The site on this DUF302 domain-containing protein, from the PVC group, poses a mixed chemical problem. Its helices present aromatic and aliphatic side chains flanked by acids, while a neighboring loop offers polar groups and exposed backbone. A binder has to cover the greasy surface without stranding those polar groups away from water.

Target sequence: MPTQLTAEDARQSLNAHVAAKGAEVFDKYGPHIGWKELQQILKDDDCVRYPCEIVFDSTRLQPGELANPVPKGAQPGDGFTMFVHPLFMTQLAQVPAVVLYQLVLVNYGVFASADDAETYGAAALGLSKDEYYARLCSLADELASCGCA

Starting nanobody (VHH), numbered sequentially along the chain rather than by an antibody scheme: QVQLQESGGGLVQAGGSLRLSCAASGRTFSTFAMGWFRQAPGKEREFVAAINRNGGSTYDADSVKGRFAISRDNAKNTVYLQMNSLKPEDTAVYYCAALRAFQGLTSESSARYWGQGTQVTVSS

Structure prediction before any mutation:
Amino acid sequence: MPTQLTAEDARQSLNAHVAAKGAEVFDKYGPHIGWKELQQILKDDDCVRYPCEIVFDSTRLQPGELANPVPKGAQPGDGFTMFVHPLFMTQLAQVPAVVLYQLVLVNYGVFASADDAETYGAAALGLSKDEYYARLCSLADELASCGCA
Amino acid sequence: QVQLQESGGGLVQAGGSLRLSCAASGRTFSTFAMGWFRQAPGKEREFVAAINRNGGSTYDADSVKGRFAISRDNAKNTVYLQMNSLKPEDTAVYYCAALRAFQGLTSESSARYWGQGTQVTVSS
């Protein structure tokens, strides 16, 4: 049996793993994941490995960025603040799509790619990757049109 | 899935102008924000300019603000960088990038596809 794995093999393995984890989220909390379900997901040790709380604040977001998890300390166990753009304070139904994308970073850190995040969030919401990408793009368009830099 | 090819680089005197083009091939050009990044010899690649999917919002690095202008033509699958009042400090390889529109537009980590780069050299 092969005893060496390439970096590409490791990336493909993580992607398959997050697809399965997303599907578990969908099975447990779907098919309609709104604000209430998201709160349960953030407290579910099977879904989120470290403490994670949402704050609606754009000061830690770059232009175009919908959300960003920021470590509270040097260790993942110190928890994360999930900064979500304040535009979504009046659109709580949209926050799950935005936050689920970022949970891969919370759980897996620098090992996770943007493709992993797309795979996970799509699976969690019961969407294809193309459908999920399109939804995130629509939310980003709303952000740009409101002039909230 | 998307291939990006820069053109329009070259040698230009300080104070001059140059227009870079980035042609995209493949599907779904309009689903990406687009950006220009540059890398000078011995330096890390840095953000230059970005434009959202429909062209309605642009973002410029402080070092080029007022001198460079990014634009896009979705009908031609092309993004442009107009560079005016060029300085020797602008000498670099310029890279076009297709960016995930919902991530930070000024960050390399948001790029899904990169072009191969085009050299811009500004002489004094």
């Amino acid at each position: 049996m092969p005893t060496q794995l390439t970096a590409e093999d490791a990336r493909q393995s993580l992607n398959a793993h997050v697809a399965a984890k997303g599907a578990e989220v969908f099975d447990k909390y779907g098919p309609h994941i709104g604000w209430k379900e998201l709160q349960q997901i953030l407290k579910d040790d099977d879904c989120v490995r470290y403490p994670c709380e949402i704050v609606f604040d754009s000061t830690r977001l770059q232009p175009g960025e919908l959300a960003n998890p920021v470590p509270k300390g040097a260790q993942p166990g110190d928890g994360f603040t999930m900064f979500v753009h304040p535009l979504f304070m009046t659109q709580l139904a949209q926050v799950p799509a935005v936050v689920l994308y970022q949970l891969v970073l919370v759980n897996y850190g620098v090992f996770a790619s943007a493709d992993d995040a797309e795979t996970y969030g799509a699976a969690a919401l019961g969407l294809s990757k193309d459908e999920y990408y399109a939804r995130l793009c629509s939310l980003a368009d709303e952000l740009a049109s409101c002039g909230c830099a | 899935q998307v291939q990006l090819q820069e053109s329009g680089g070259g040698l230009v005197q300080a104070g001059g102008s140059l227009r870079l083009s980035c042609a995209a091939s493949g599907r779904t050009f309009s689903t990406f924000a687009m950006g220009w990044f540059r890398q000078a010899p011995g330096k890390e690649r840095e953000f230059v300019a970005a434009i959202n999917r429909n062209g309605g919002s642009t973002y410029d690095a402080d070092s080029v603000k007022g001198r460079f202008a990014i634009s896009r033509d979705n009908a031609k699958n092309t993004v442009y960088l107009q560079m005016n009042s060029l300085k020797p400090e602008d000498t670099a390889v310029y890279y076009c990038a297709a960016l995930r529109a919902f991530q930070g537009l000024t960050s390399e980590s948001s790029a899904r596809y990169w072009g191969q780069g085009t050299q811009v050299t500004v002489s004094s």

All structures and outcomes here are computed, not measured, and real binding may differ.

At the start, binder F102 in CDR3 nestles among target L66, Y101, Y133, L136 and C137. Binder R53 and R100 form salt bridges with target D141 and E118, respectively, while binder Y59, L105 and T106 meet the target loop around P63. Each mutant is made from the best design so far, called the parent sequence, and every substitution is in the binder.

The first mutant combines Y59P, A101G and G104N. Y59 in CDR2 rests on target P63; in CDR3, A101 grazes target G64, Y133, C137 and A140, and G104 skims the target loop. In our computational screen, the set is predicted to weaken binding. P59 still meets target P63, N104 lies against target Q62 and E65, and binder Q103 gains a hydrogen bond to target Y101. These contacts do not explain the loss, which may reflect altered backbone preferences from the new proline and glycine.

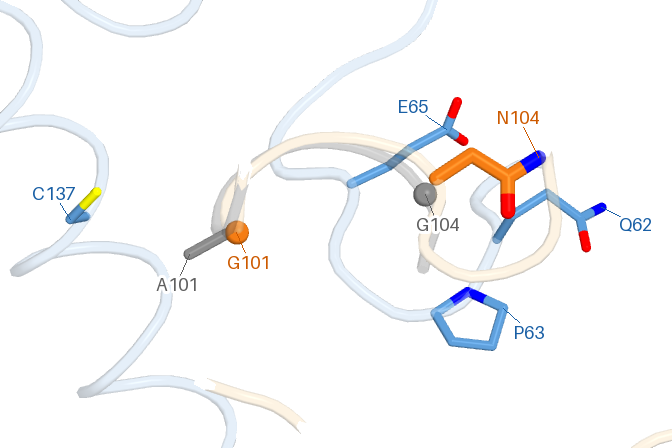
G104N and A101G near target Q62, P63, E65 and C137, with old side chains gray, new ones orange and target residues blue. Each close-up shows one of several predicted models, with close polar atoms joined by dashes; the text follows the consensus of the predictions, so the two can differ.

Next come L105Y, S110P and A111G, all in CDR3. L105 makes a backbone hydrogen bond with target P63 and leans on target G64; the other two have no lasting contact. The predicted binding call is a large loss. No reliable pose emerges. A bulky ring may fit poorly against the target loop, or proline and glycine may reshape CDR3.

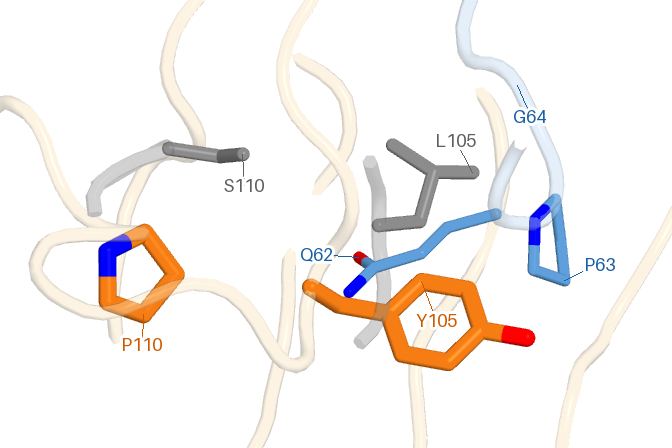
L105Y and S110P overlaid on the parent pose, with target Q62, P63 and G64.

A101L, G104L and T106F enlarge three CDR3 residues. A101 and G104 touch the target lightly, while T106 hydrogen bonds to target Q62 and rests on target P63. The combination greatly weakens modelled binding. Its placement is uncertain, but three larger hydrophobes could crowd a closely fitting loop.

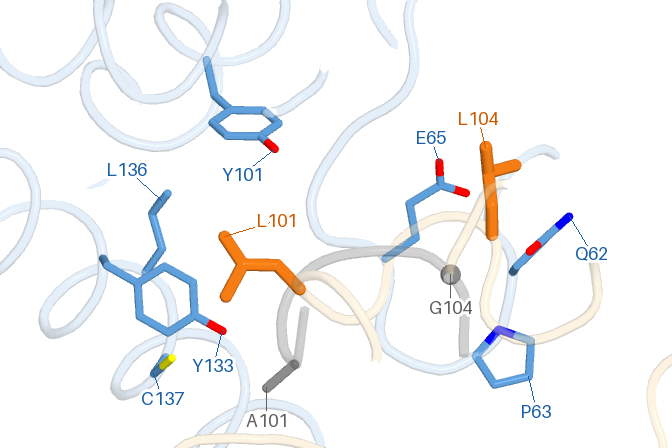
A101L and G104L overlaid on the parent pose, with target residues including Q62, E65, Y101 and Y133.

F32L, R53K and G104L span all three CDRs. F32 brushes target Y133, R53 lies on target C137 while pairing with D141, and G104 skims the target loop. As a result of these substitutions, predicted affinity decreases sharply. The complex cannot be modelled with confidence. Lysine keeps the charge but may lack the reach and hydrogen-bonding geometry of arginine, though either leucine could also be responsible.

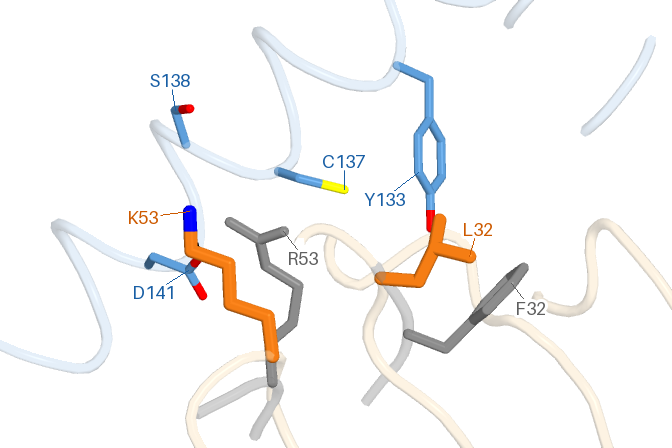
R53K and F32L beside target Y133, C137, S138 and D141.

L99P and R100V alter neighbors in CDR3. L99 grazes target Y133, and R100 contacts target A114 as well as E118. This mutant is predicted to show much weaker binding than the parent sequence. There is no dependable pose to inspect, but proline followed by a beta-branched residue may distort the entry into CDR3.

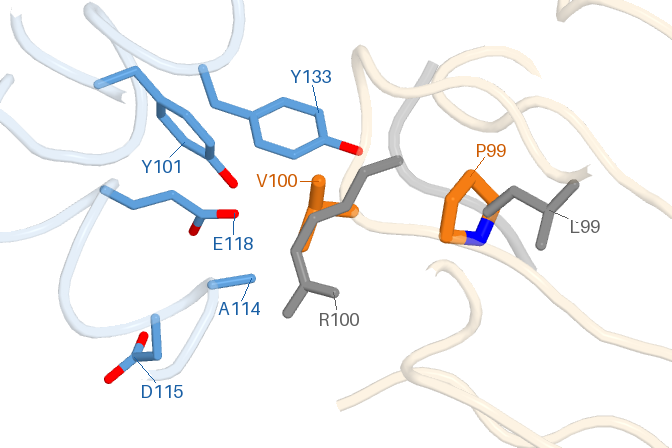
R100V and L99P overlaid on the parent pose, with target Y101, A114, D115, E118 and Y133.

F32A, R53Y and A101D replace a light contact with target Y133, the partner of target D141, and a small residue near target C137 and A140. Against the parent sequence, the set is predicted to underperform by a wide margin. Its binding geometry is unresolved. Losing an ion pair and pushing a carboxylate toward largely nonpolar surface are both plausible costs.

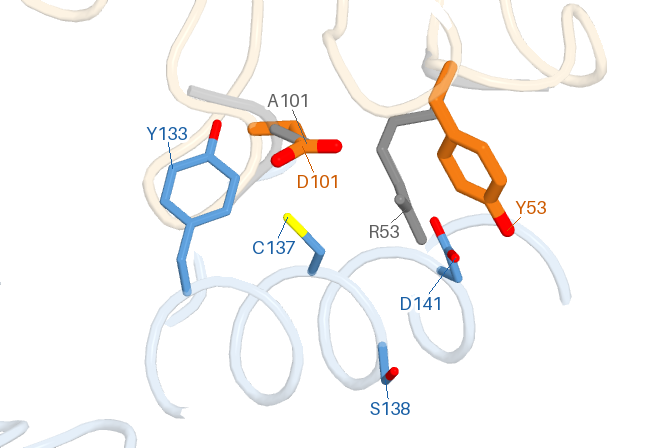
R53Y and A101D overlaid on the parent pose, with target Y133, C137, S138 and D141.

F102Y adds a hydroxyl to the ring in the hydrophobic patch, and S107Y enlarges a CDR3 residue that just reaches target Q62. In our screen, the pair is predicted to weaken binding. Y102 hydrogen bonds to target Y101 and E118 but leaves target L66, and binder R100 loses its salt bridge. Y107 lies against target Q62 and E65, hydrogen bonding to the latter. The new bonds may not repay the cost of stripping water from the hydroxyls.

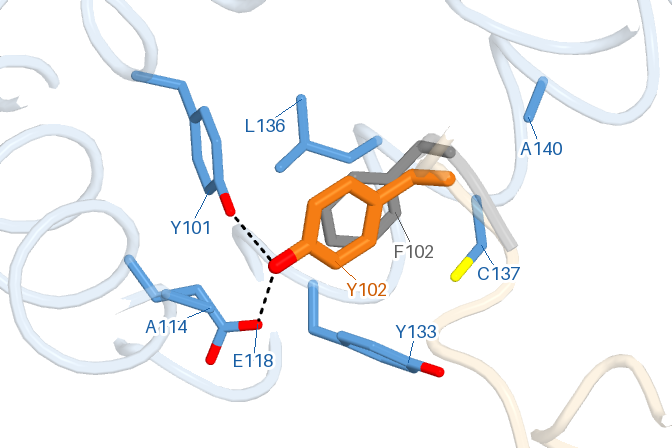
F102Y among target Y101, A114, E118, Y133, L136, C137 and A140.

F32L, L99W and L105V exchange one set of hydrophobic shapes for another. F32 and L99 lightly touch target Y133, and L105 holds target P63 and G64. The computed call is a large loss of binding. No pose is trustworthy; tryptophan may crowd the base of CDR3, or valine may disturb the backbone pairing with target P63.

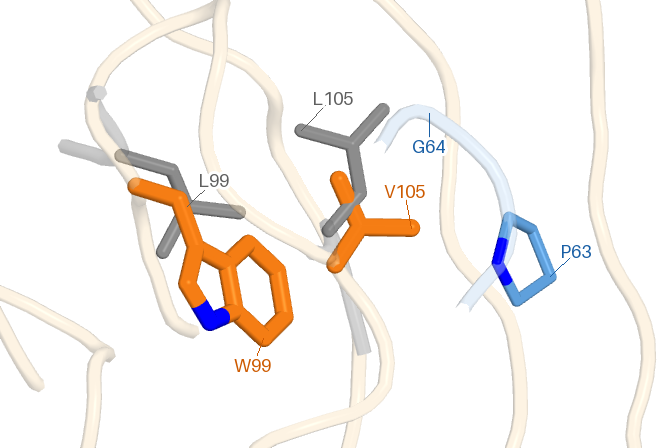
L105V and L99W, with target P63 and G64.

F102Y returns with S57D and S107V. F102 fills the hydrophobic patch, S57 in CDR2 grazes target A144, and S107 grazes target Q62. The trio greatly weakens predicted binding. Y102 again hydrogen bonds to target Y101 and E118, this time keeping target L66. D57 settles on target A144, and V107 remains marginal. The contacts do not explain so large a drop, although both tyrosine mutants are consistent with a penalty for burying the hydroxyl.

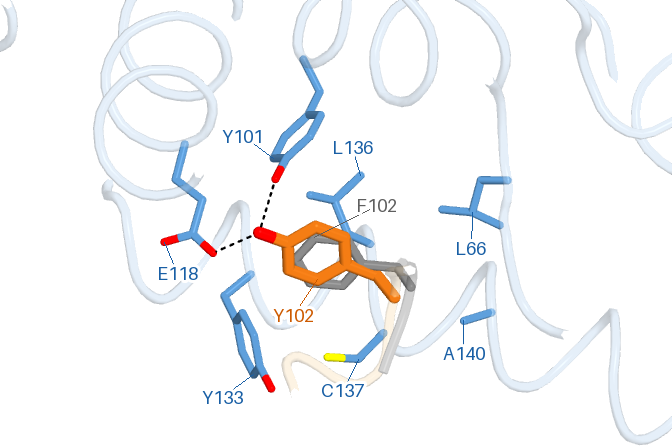
F102Y among target L66, Y101, E118, Y133, L136, C137 and A140.

R100L, Q103G and T106R change three CDR3 contacts: R100 with target A114 and E118, Q103 with target Y101, and T106 with target Q62 and P63. As a result, expected affinity falls steeply. The binder finds no convincing placement, perhaps because contacts on both sides of F102 are disturbed together.

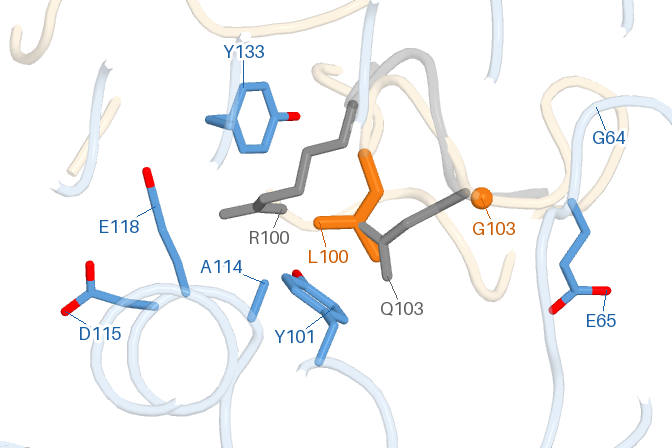
R100L and Q103G near target residues including Y101, A114 and E118.

R100F, G104R and T106S replace the partner of target E118, the glycine skimming target Q62, P63 and E65, and the threonine bonded to target Q62. This mutant is expected to bind far more weakly than the parent sequence. Arginine might seem suited to target E65, but no credible pose supports that pairing, and the three effects cannot be separated.

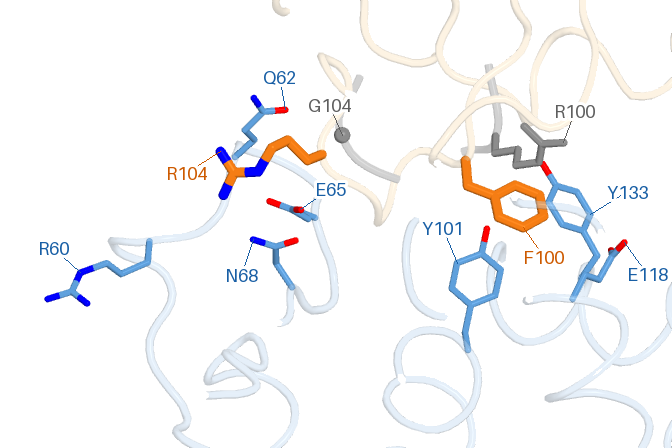
R100F and G104R near target residues including Q62, E65, Y101 and E118.

Y59E and T106I change two residues that rest on target P63, with T106 also bonded to target Q62. In predicted standing, the pair falls far below the parent sequence. The pose is uncertain. Glutamate probably covers a proline ring less well than tyrosine does, and isoleucine has no hydroxyl to offer.

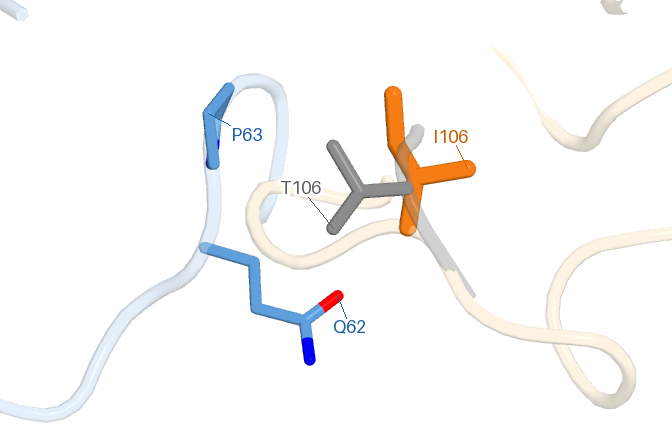
T106I overlaid on the parent pose, with target Q62 and P63.

G104N is now paired with R112K, still on the starting sequence. G104 skims the target loop, and R112 in CDR3 grazes target E118 and Y133. In our computational screen, the pair is predicted to strengthen binding, and it becomes the parent sequence. N104 lies against target Q62 and E65, binder Q103 hydrogen bonds to target Y101, and binder L105 adds packing on target P63. K112 has no steady contact, and binder T31 loses its backbone hydrogen bond to target Y133. A small amide plausibly suits the polar loop. Neither substitution is isolated, but the first mutant's loss now seems more likely to stem from Y59P or A101G.

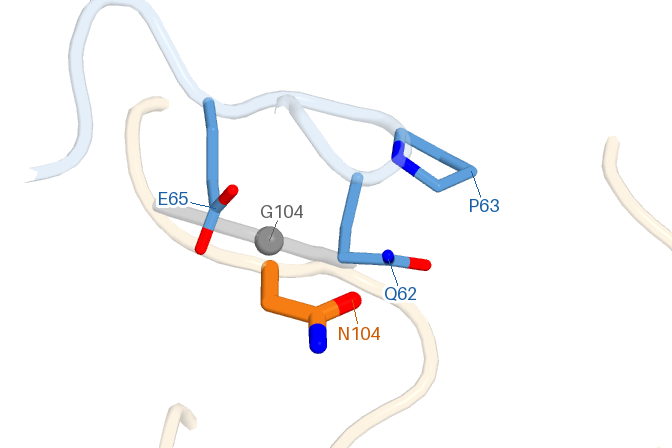
G104N beside target Q62, P63 and E65.

Y59S, R100N and Q103T shorten three side chains. Y59 covers target P63, R100 meets target A114 and E118, and Q103 bonds to target Y101. The predicted binding call is a loss. The pose shifts: S59 loses contact, N100 hydrogen bonds to target Y101 and E118, and T103 rests on target Y101. Binder T31 and F32 engage target Y133, and binder F102 gains a backbone bond with target L66. However, binder N104 leaves target E65, and binder L105 loses both its bond and its packing with target P63. The looser hold on this part of the loop may outweigh the gains.

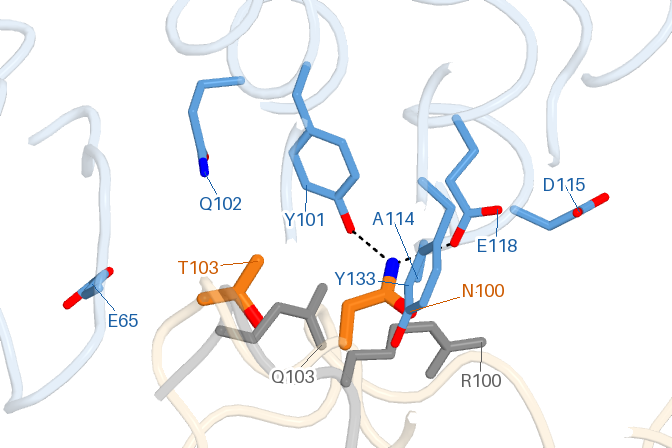
R100N and Q103T near target residues including Y101, A114, E118 and Y133.

The next mutant carries N52H, F102W and N104S. N52 in CDR2 brushes target A144, F102 occupies the hydrophobic patch, and N104 meets target Q62 and E65. The set weakens modelled binding. H52 contacts target D141 and A144, and S104 keeps the asparagine's partners. W102 retains the patch, reaches target E118, and hydrogen bonds to target Y101 and the L66 backbone. Binder L105 loses its packing on target P63, so the larger indole or the smaller serine may change how CDR3 sits.

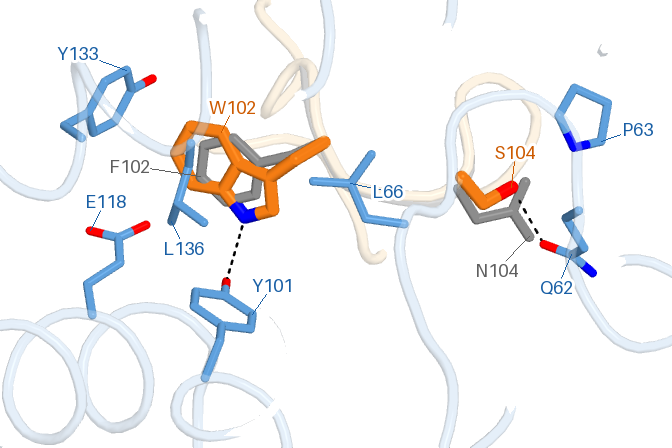
F102W and N104S among target Q62, P63, L66, Y101, E118, Y133 and L136.

F32Y, Q103E and K112D add a hydroxyl and two acids. F32 grazes target Y133, Q103 hydrogen bonds to target Y101, and K112 has no steady partner. As a result of these substitutions, predicted affinity increases, and all three are carried forward. E103 both bonds to and lies against target Y101, while Y32 and D112 only brush target Y133. Binder R100 loses its salt bridge to target E118, which suggests that this pair is dispensable. A carboxylate may accept the phenol's hydrogen bond more strongly than an amide, but no single substitution can be credited.

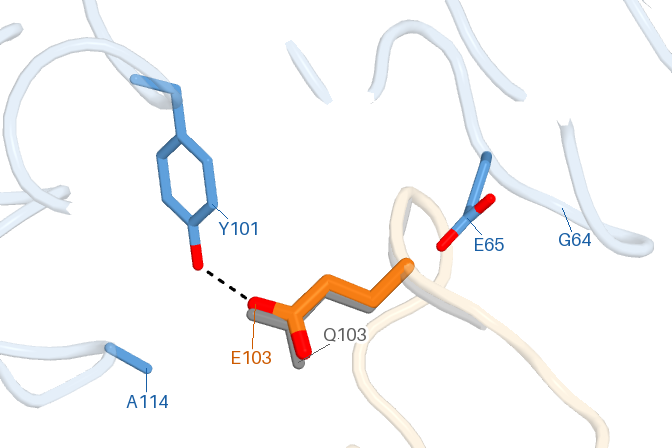
Q103E beside target G64, E65, Y101 and A114.

This last mutant is the best overall, differing from the start by F32Y, Q103E, G104N and R112D. Its interface is modelled with confidence, and it is predicted to bind far better than the starting design.

Final sequence: QVQLQESGGGLVQAGGSLRLSCAASGRTFSTYAMGWFRQAPGKEREFVAAINRNGGSTYDADSVKGRFAISRDNAKNTVYLQMNSLKPEDTAVYYCAALRAFENLTSESSADYWGQGTQVTVSS

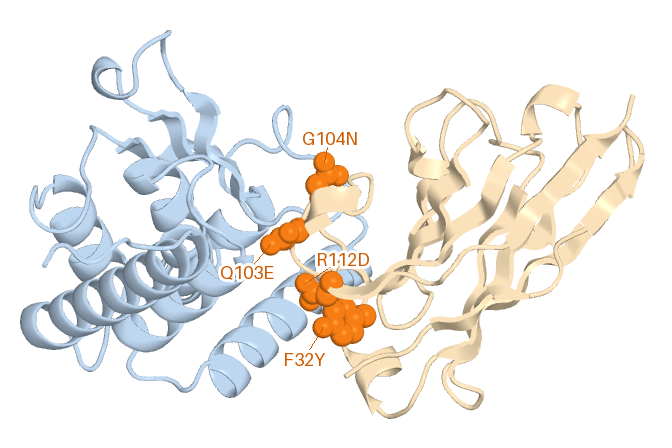
The whole final complex, with the target pale blue, the binder pale orange and side chains that differ from the start as orange spheres.

For this target, the predictions favor phenylalanine at binder position 102, set among target L66, Y101, Y133, L136 and C137. Mutants with tyrosine or tryptophan there fare worse despite extra hydrogen bonds. Along the helices, the favored binder has arginine at 53 for target C137 and D141, arginine at 100 against target A114 with or without its salt bridge, and a hydrogen-bond acceptor such as glutamate at 103 for target Y101.

At the target loop, the predictions favor a small amide at binder 104 against target Q62 and E65, with binder Y59, L105 and T106 gathered around target P63 and the L105 backbone bond intact. Binder positions 32 and 112 are peripheral and admit some change. Because substitutions come in groups, the cautions are inferences: avoid bulk or charge at binder 101, leucine or arginine at 104, new prolines in the CDRs, and loss of the ring at 59 or the arginines at 53 and 100.